# Reshaping a nanobody against Peptidase M20

The surface this nanobody covers on Peptidase M20, from Flavobacteriales, is mostly helical, with hydrophobic side chains lying among charged ones. Every structure and every verdict on binding here is computed, not measured.

Target sequence: MEIPDKLKFEYLLSLDNHIETKGIDNRKETMKKIFEITKKIADLGFGEKDIHGITTDEEVYIKYEKWRKANNV

Starting nanobody: QVQLQESGGGLVQPGGSLRLSCAASGSIFRRNEMGWYRQTPGNQRELVATITSGGGIDYADSLKGRFTISRENAENTVYLQMNSLKPEDTAIYYCKYEGYGTGVKSFDYWGQGTQVTVSS

The two are predicted to dock like this:
């Protein structure tokens, strides 16, 4: 069993949105989004190593970039 | 560990130009922000310009139009083009690298600084 691809993509998007966001209040909201997705992943039974694996998997990034284009995000 | 190598500083006449470079190496983060800060004796480091790995740029308001930040992501190198230099721009310029791991945590790395002196 592994983390669903859509959830991996939403996680990566939340990280990209956070680094590009300026302003204390706006960054609080992007931080909340990262935490929300992390909790969804944790609720499925995955841990920090699995989440780290999302960020280091080149095949995930290839699919993610395609997904971003398809969804205009 | 990220290592930063700054170059391009020096002595220049008022009205002149300089281009600073900073190359990052080591354990590079896919998501990062690089930038330039400057410091004069007795003062805190002040923001000059930043650029994210995604291309988001920020300038100190007073320097916008005279200074341009850019980066080459494939080489993890950031540049600062400084035009119309004034004696007030004399400072040590520091490169900063902010790497983002998983989640919201980031790690800051600083260069040794490069002296820019604008003097007649």
């Amino acid at each position: 069993m592994e983390i669903p691809d859509k959830l991996k993509f939403e996680y990566l998007l939340s990280l990209d949105n956070h680094i590009e966001t300026k302003g204390i209040d706006n960054r609080k909201e992007t931080m909340k989004k990262i935490f929300e997705i992390t909790k969804k992943i944790a609720d499925l039974g995955f841990g920090e190593k699995d989440i780290h694996g999302i960020t280091t998997d080149e095949e995930v990034y290839i699919k993610y970039e395609k997904w971003r284009k398809a969804n205009n995000v | 560990q990220v290592q930063l190598q700054e170059s391009g500083g020096g002595l220049v006449q008022p009205g002149g130009s300089l281009r600073l470079s900073c190359a990052a190496s080591g354990s590079i983060f896919r998501r990062n922000e690089m930038g330039w800060y400057r410091q004069t004796p007795g003062n805190q480091r002040e923001l000059v310009a930043t650029i994210t790995s995604g291309g988001g740029i920020d300038y100190a308001d007073s320097l916008k139009g005279r200074f341009t930040i850019s980066r080459e992501n494939a080489e993890n190198t950031v540049y600062l083009q400084m035009n119309s230099l004034k004696p007030e721009d004399t400072a040590i310029y520091y490169c900063k690298y902010e790497g983002y791991g998983t989640g919201v945590k980031s790690f800051d790395y600083w260069g040794q600084g490069t002296q820019v002196t604008v003097s007649s």

Numbering runs sequentially along each chain, not by an antibody scheme. Each mutant is made from the running best, initially the starting nanobody, and replaces it only by outperforming it.

## Thr102Glu

In CDR3, Thr102 rests against the target's His52 and Thr55. Can glutamate take its place? The mutant is a poorer predicted binder and has no reliable pose. A charge may be costly in this snug spot.

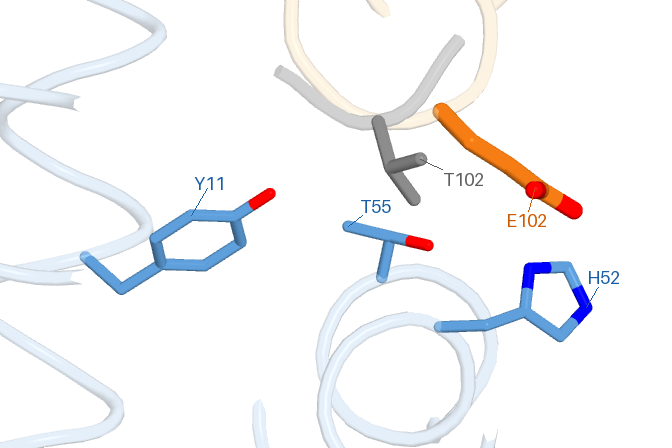
Thr102Glu near Tyr11, His52 and Thr55, with the old side chain gray, the new one orange and target residues blue. Throughout, dashed lines are the polar contacts of just the one model drawn; the description keeps to bonds found in a majority of the models.

## Ser53Trp

Ser53, in CDR2, only grazes the target's Ile19. What does tryptophan do here? It is computed to be strongly unfavorable. The complex cannot be modelled with confidence, perhaps because the ring is too bulky.

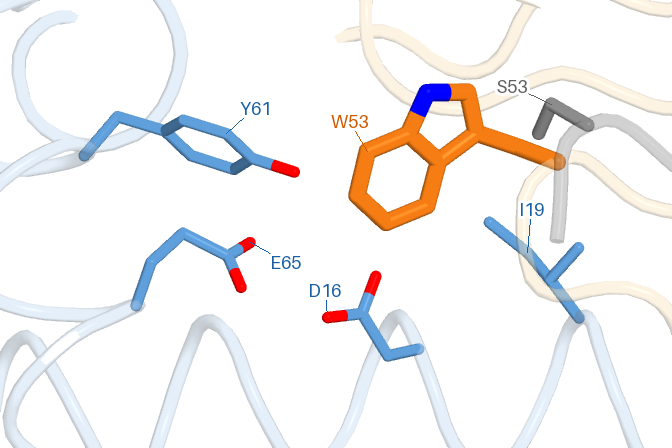
Ser53Trp near the target's Asp16, Ile19 and Tyr61.

## Arg31Val, Asn32Leu and Val104Ile

CDR1's Arg31 forms a salt bridge with the target's Asp16, touches Leu15, and hydrogen-bonds to Tyr61 and the Leu12 backbone. Asn32 brushes the target's Ile19, while CDR3's Val104 meets Met31 and Ile34. How do three aliphatic replacements fare?

They are predicted to weaken binding greatly, leaving the pose uncertain. Losing arginine's polar bonds could contribute, but no mutation is tested alone.

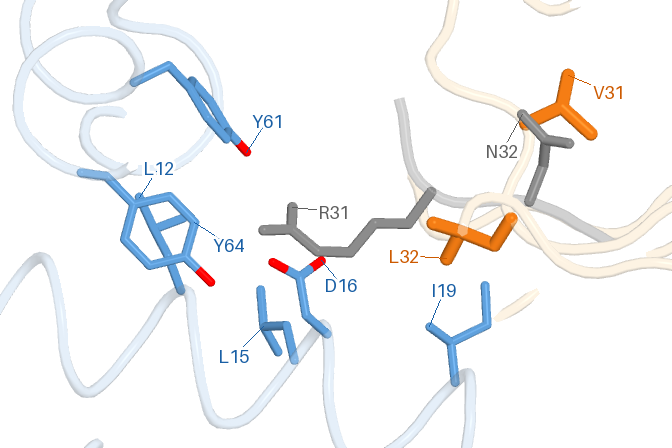
Arg31Val and Asn32Leu near the target's Leu12, Leu15, Asp16 and Ile19.

## Gly103Leu

The backbone of Gly103, in CDR3, hydrogen-bonds to the target's Tyr11. Is there room for leucine? The calculation strongly disfavors it and finds no dependable pose. A side chain may crowd this close approach.

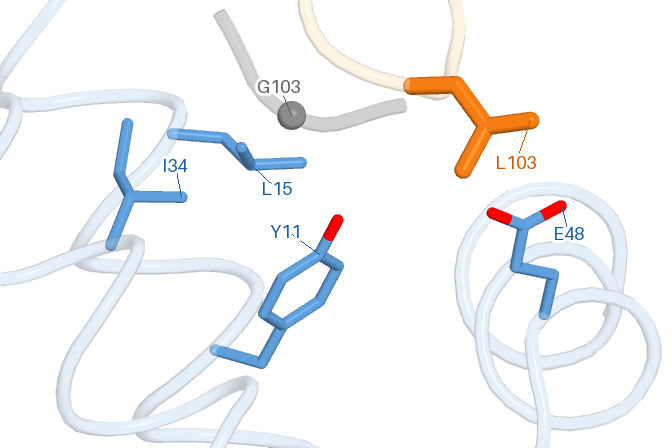
Gly103Leu near the target's Tyr11, Leu15 and Ile34.

## Arg31Leu, Asp58Val and Gly103Met

Arg31 bridges to the target's Asp16, Gly103 bonds to Tyr11, and CDR2's Asp58 skims Lys22. What if all three become hydrophobic? The result is a much poorer predicted binder with no settled placement. Replacing Gly103 might suffice to explain it, though the effects cannot be separated.

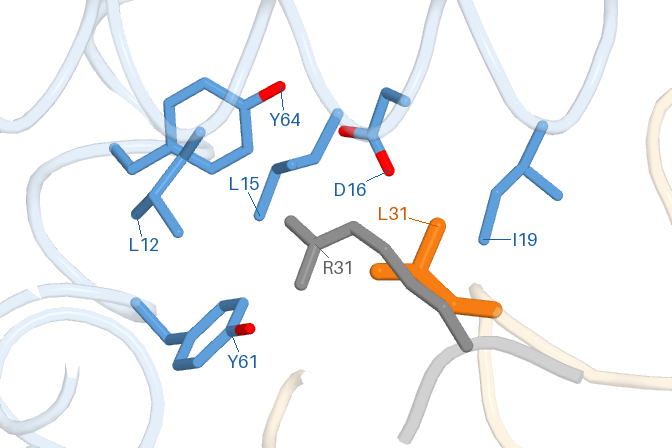
Arg31Leu near the target's Leu12, Leu15, Asp16 and Tyr61.

## Gly56Tyr

Gly56, in CDR2, offers a backbone hydrogen bond to the target's Glu20. Does tyrosine suit this position? It is predicted to be very harmful, and no trustworthy pose emerges. The turn may need glycine's flexibility.

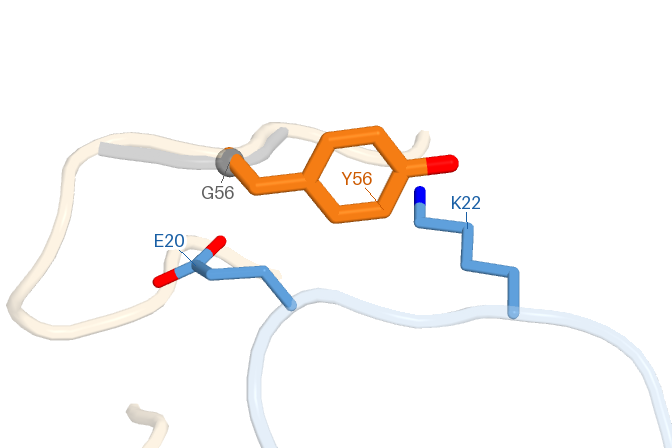
Gly56Tyr near the target's Glu20 and Lys22.

## Gly103Ile

Can isoleucine stand in for Gly103, the backbone partner of the target's Tyr11? It is computed to be highly unfavorable, again without a credible pose. With leucine faring similarly, limited space or backbone strain seems likely.

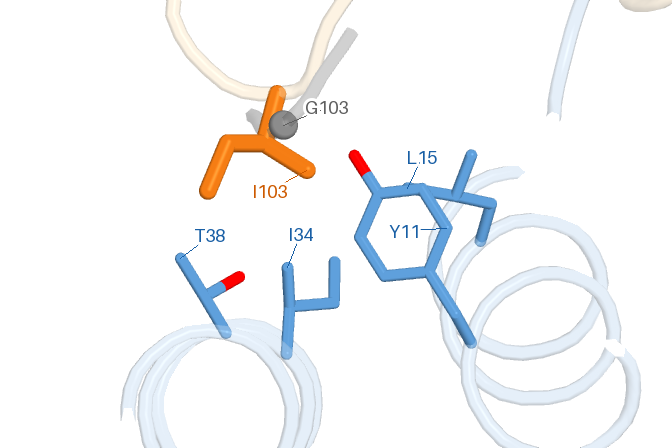
Gly103Ile near the target's Tyr11, Leu15, Ile34 and Thr38.

## Arg30Met, Thr52Val and Gly54Leu

CDR1's Arg30 forms a salt bridge with the target's Glu58 and leans on Tyr61. In CDR2, Thr52 and the Gly54 backbone hydrogen-bond to the target's Glu20. Can nonpolar side chains serve instead?

The trio is predicted to weaken binding sharply, and its placement is unclear. Methionine lacks the charge and valine the hydroxyl, so the two target carboxylates may lose partners.

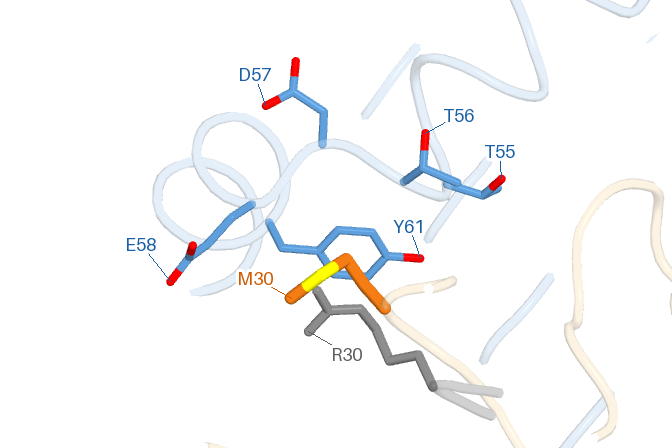
Arg30Met near the target's Thr55, Glu58 and Tyr61.

## Glu33Ile, Ile57Thr and Phe107Tyr

CDR1's Glu33 scarcely reaches the target's Ile19, while Ile57 in CDR2 and Phe107 in CDR3 make no lasting target contact. Do such peripheral positions matter? The mutant is a better predicted binder and becomes the running best, carrying all three mutations.

The Thr57 backbone hydrogen-bonds to the target's Lys22, and Arg31 now reaches Ile19. Ile33 still only grazes the target, and Tyr107 stays clear. Removing a charge near the hydrophobic Ile19 may help, but the credit cannot be divided.

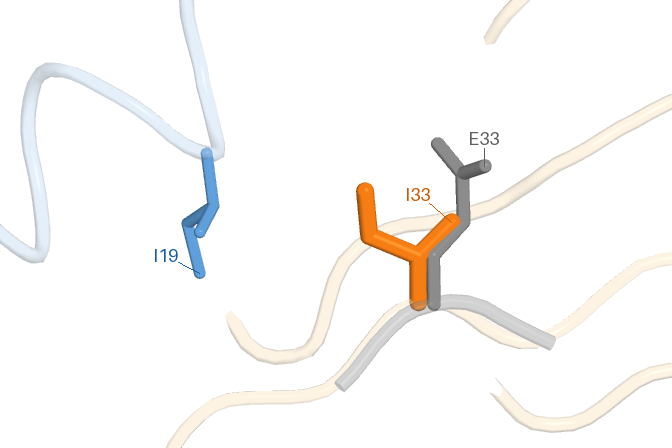
Glu33Ile beside the target's Ile19.

## Thr102Phe

In the running best, Thr102 lies against the target's Ile51 and Thr55. What happens with an aromatic ring here? Phenylalanine is predicted to be helpful and is carried forward.

It sits against the target's Glu48 and Ile51. Elsewhere, Ile33 and Thr52 settle onto Ile19, while Arg31 trades its Leu12 hydrogen bond for packing and Val104 leaves His18. Since glutamate was disfavored, this spot probably rewards nonpolar surface.

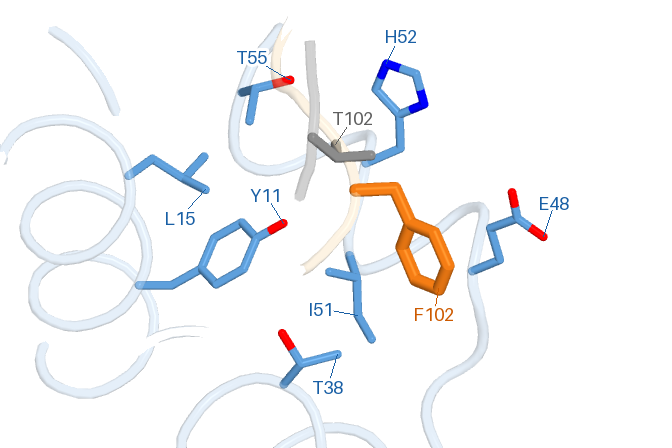
Thr102Phe near the target's Glu48, Ile51, His52 and Thr55.

## Asp58Thr

Asp58 now presses against the target's Lys22. Will threonine do as well? The calculation disfavors it heavily. Thr58 hardly reaches the lysine, and Thr52 loses contact with Ile19. A negative charge probably helps hold CDR2 beside Lys22.

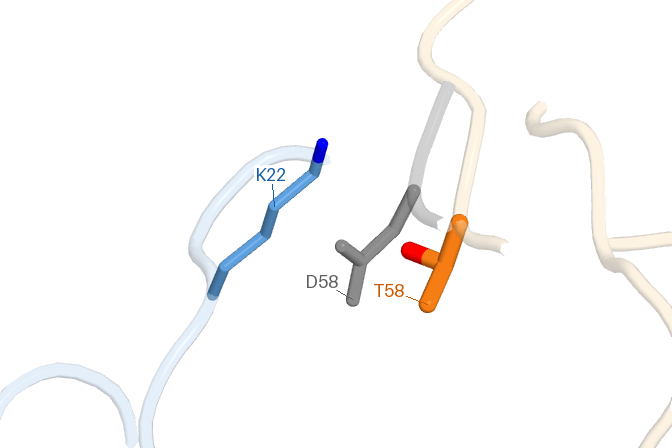
Asp58Thr beside the target's Lys22.

## Phe29Tyr, Ile33Tyr and Tyr100Phe

CDR1's Phe29 touches the target's His52, and Ile33 touches Ile19. CDR3's Tyr100 covers the target's His18 and Ile19 and hydrogen-bonds to Arg27. How does this aromatic reshuffle turn out? It gives a far poorer predicted binder.

The pose shifts: Tyr29 hydrogen-bonds to the target's Asp16, Tyr33 reaches Arg27, and Phe100, lacking the hydroxyl for that arginine, extends to Leu15, Met31 and Ile34. Arg31 leaves Leu12 and Leu15, and Gly101 loses its backbone bond to Tyr11. The new contacts apparently do not make up for the old.

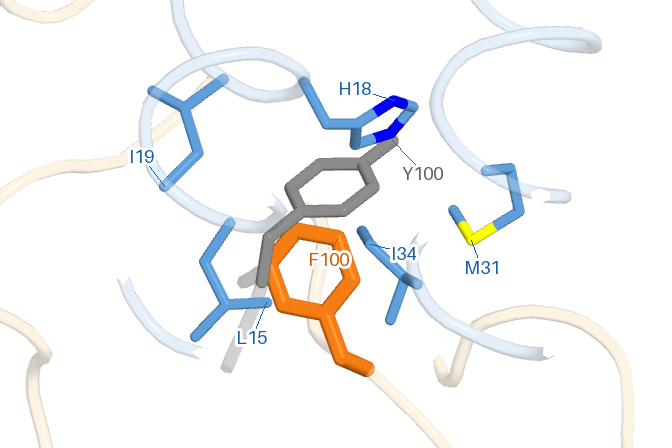
Tyr100Phe near the target's Leu15, His18, Ile19, Met31 and Ile34.

## Arg31Asn, Ile33Glu and Asp58Asn

Arg31 lies across the target's Leu12, Leu15, Asp16 and Ile19, keeping its salt bridge. Ile33 meets Ile19, and Asp58 meets Lys22. Are these polar substitutes tolerated? Together they are predicted to be very harmful, yielding no convincing pose. Lost hydrophobic cover and lost charge pairing could both contribute.

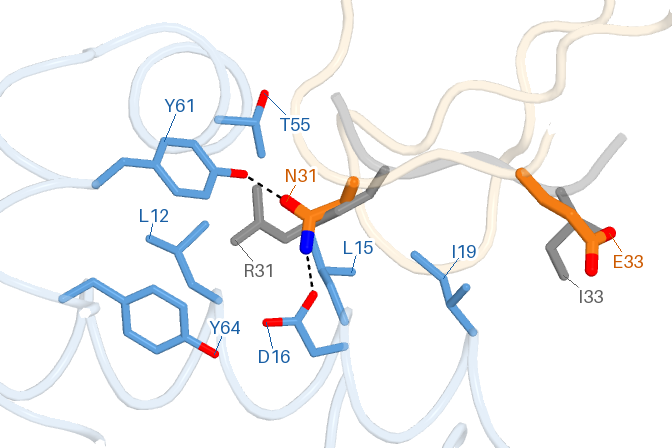
Arg31Asn and Ile33Glu near the target's Leu12, Leu15, Asp16 and Ile19.

## Arg31Phe

Arg31 both pairs with the target's Asp16 and covers Leu12, Leu15 and Ile19. What does phenylalanine make of this mixed site? It is predicted to strengthen binding and joins the running best.

The ring touches all four residues plus Thr55, and Arg30 gains a hydrogen bond to the Thr55 backbone. Covering the patch seems to matter more than the salt bridge. The earlier valine and leucine came with other mutations, so they say little about this.

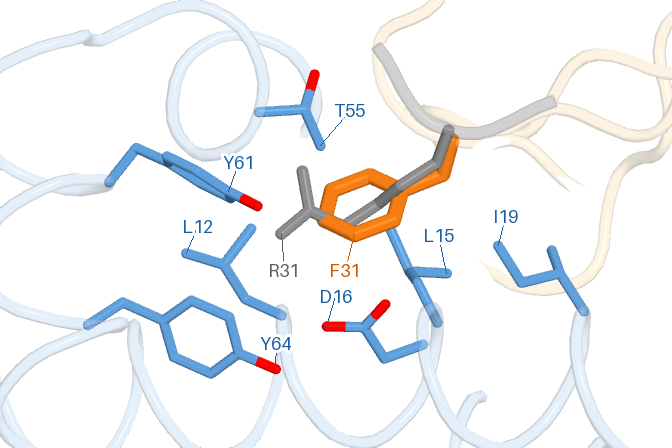
Arg31Phe near the target's Leu12, Leu15, Asp16, Ile19 and Thr55.

## Ser53Trp with Phe31 in place

Ser53 still just brushes the target's Ile19. Does tryptophan behave differently in the current background? Again it is computed to be strongly unfavorable.

Trp53 only skims the target's Tyr61. Arg30 loses its bond to Thr55, and Tyr100 lets go of His18 and Arg27, suggesting that the bulk disturbs the other loops.

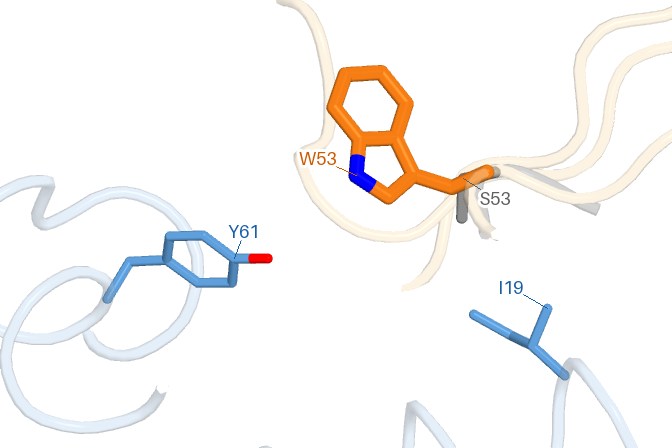
Ser53Trp near the target's Ile19 and Tyr61.

## Phe31Asn

Phe31 spans the target's Leu12, Leu15, Asp16, Ile19 and Thr55. Can a small amide do its job? This mutant is a much poorer predicted binder.

Asn31 hydrogen-bonds to the target's Tyr61, and the Gly54 and Gly101 backbones gain bonds to Glu20 and His52. But the ring's packing is gone, as is Arg30's bond to Thr55. The added hydrogen bonds seem a poor exchange for hydrophobic cover.

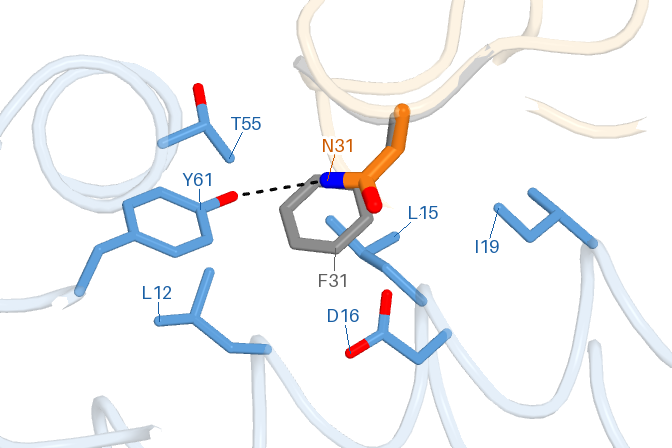
Phe31Asn near the target's Leu12, Leu15, Ile19 and Tyr61.

## Gly56Leu

Gly56 now makes only glancing contact with the target's Glu20. How does leucine fare? The calculation strongly disfavors it.

Leu56 rests on the target's Glu20 and Lys22, while Phe102 slips from Ile51 to His52, which also bonds to the Gly101 backbone. As with tyrosine, a large side chain may distort the turn, and charged neighbors offer leucine little.

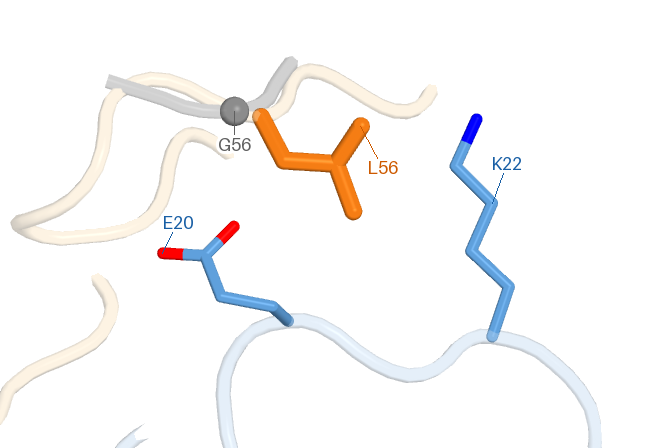
Gly56Leu near the target's Glu20 and Lys22.

## What this target wants

The best design carries Arg31Phe, Glu33Ile, Ile57Thr, Thr102Phe and Phe107Tyr. It is a far better predicted binder than the starting nanobody, with a confidently modelled interface.

Final nanobody: QVQLQESGGGLVQPGGSLRLSCAASGSIFRFNIMGWYRQTPGNQRELVATITSGGGTDYADSLKGRFTISRENAENTVYLQMNSLKPEDTAIYYCKYEGYGFGVKSYDYWGQGTQVTVSS

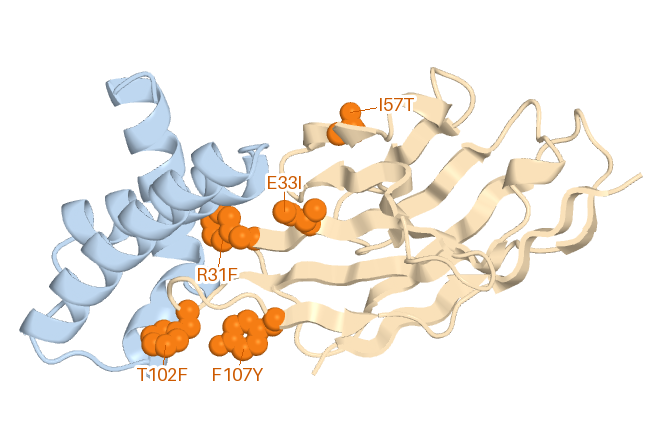
The final complex, with the target pale blue, the nanobody pale orange and the mutated side chains as orange spheres.

The predictions favor phenylalanine at binder position 31, over the target's Leu12, Leu15 and Ile19, and at 102, against Glu48 and Ile51. The binder's Ile33 and Val104 add hydrophobic cover on Ile19 and on Met31, Ile34 and Phe35, respectively.

Around these, the favored design pairs binder Asp58 with target Lys22, Arg30 with Glu58, Thr52 with Glu20, and Tyr100 with Arg27. Of those pairings, only Asp58 is tested by a single mutation. Backbone hydrogen bonds tie the binder's Thr57 to Lys22, and Gly101 and Gly103 to Tyr11.

The calculations argue for keeping glycine at binder positions 56 and 103, and against tryptophan at 53, asparagine at 31, glutamate at 102 and giving up the negative charge at 58.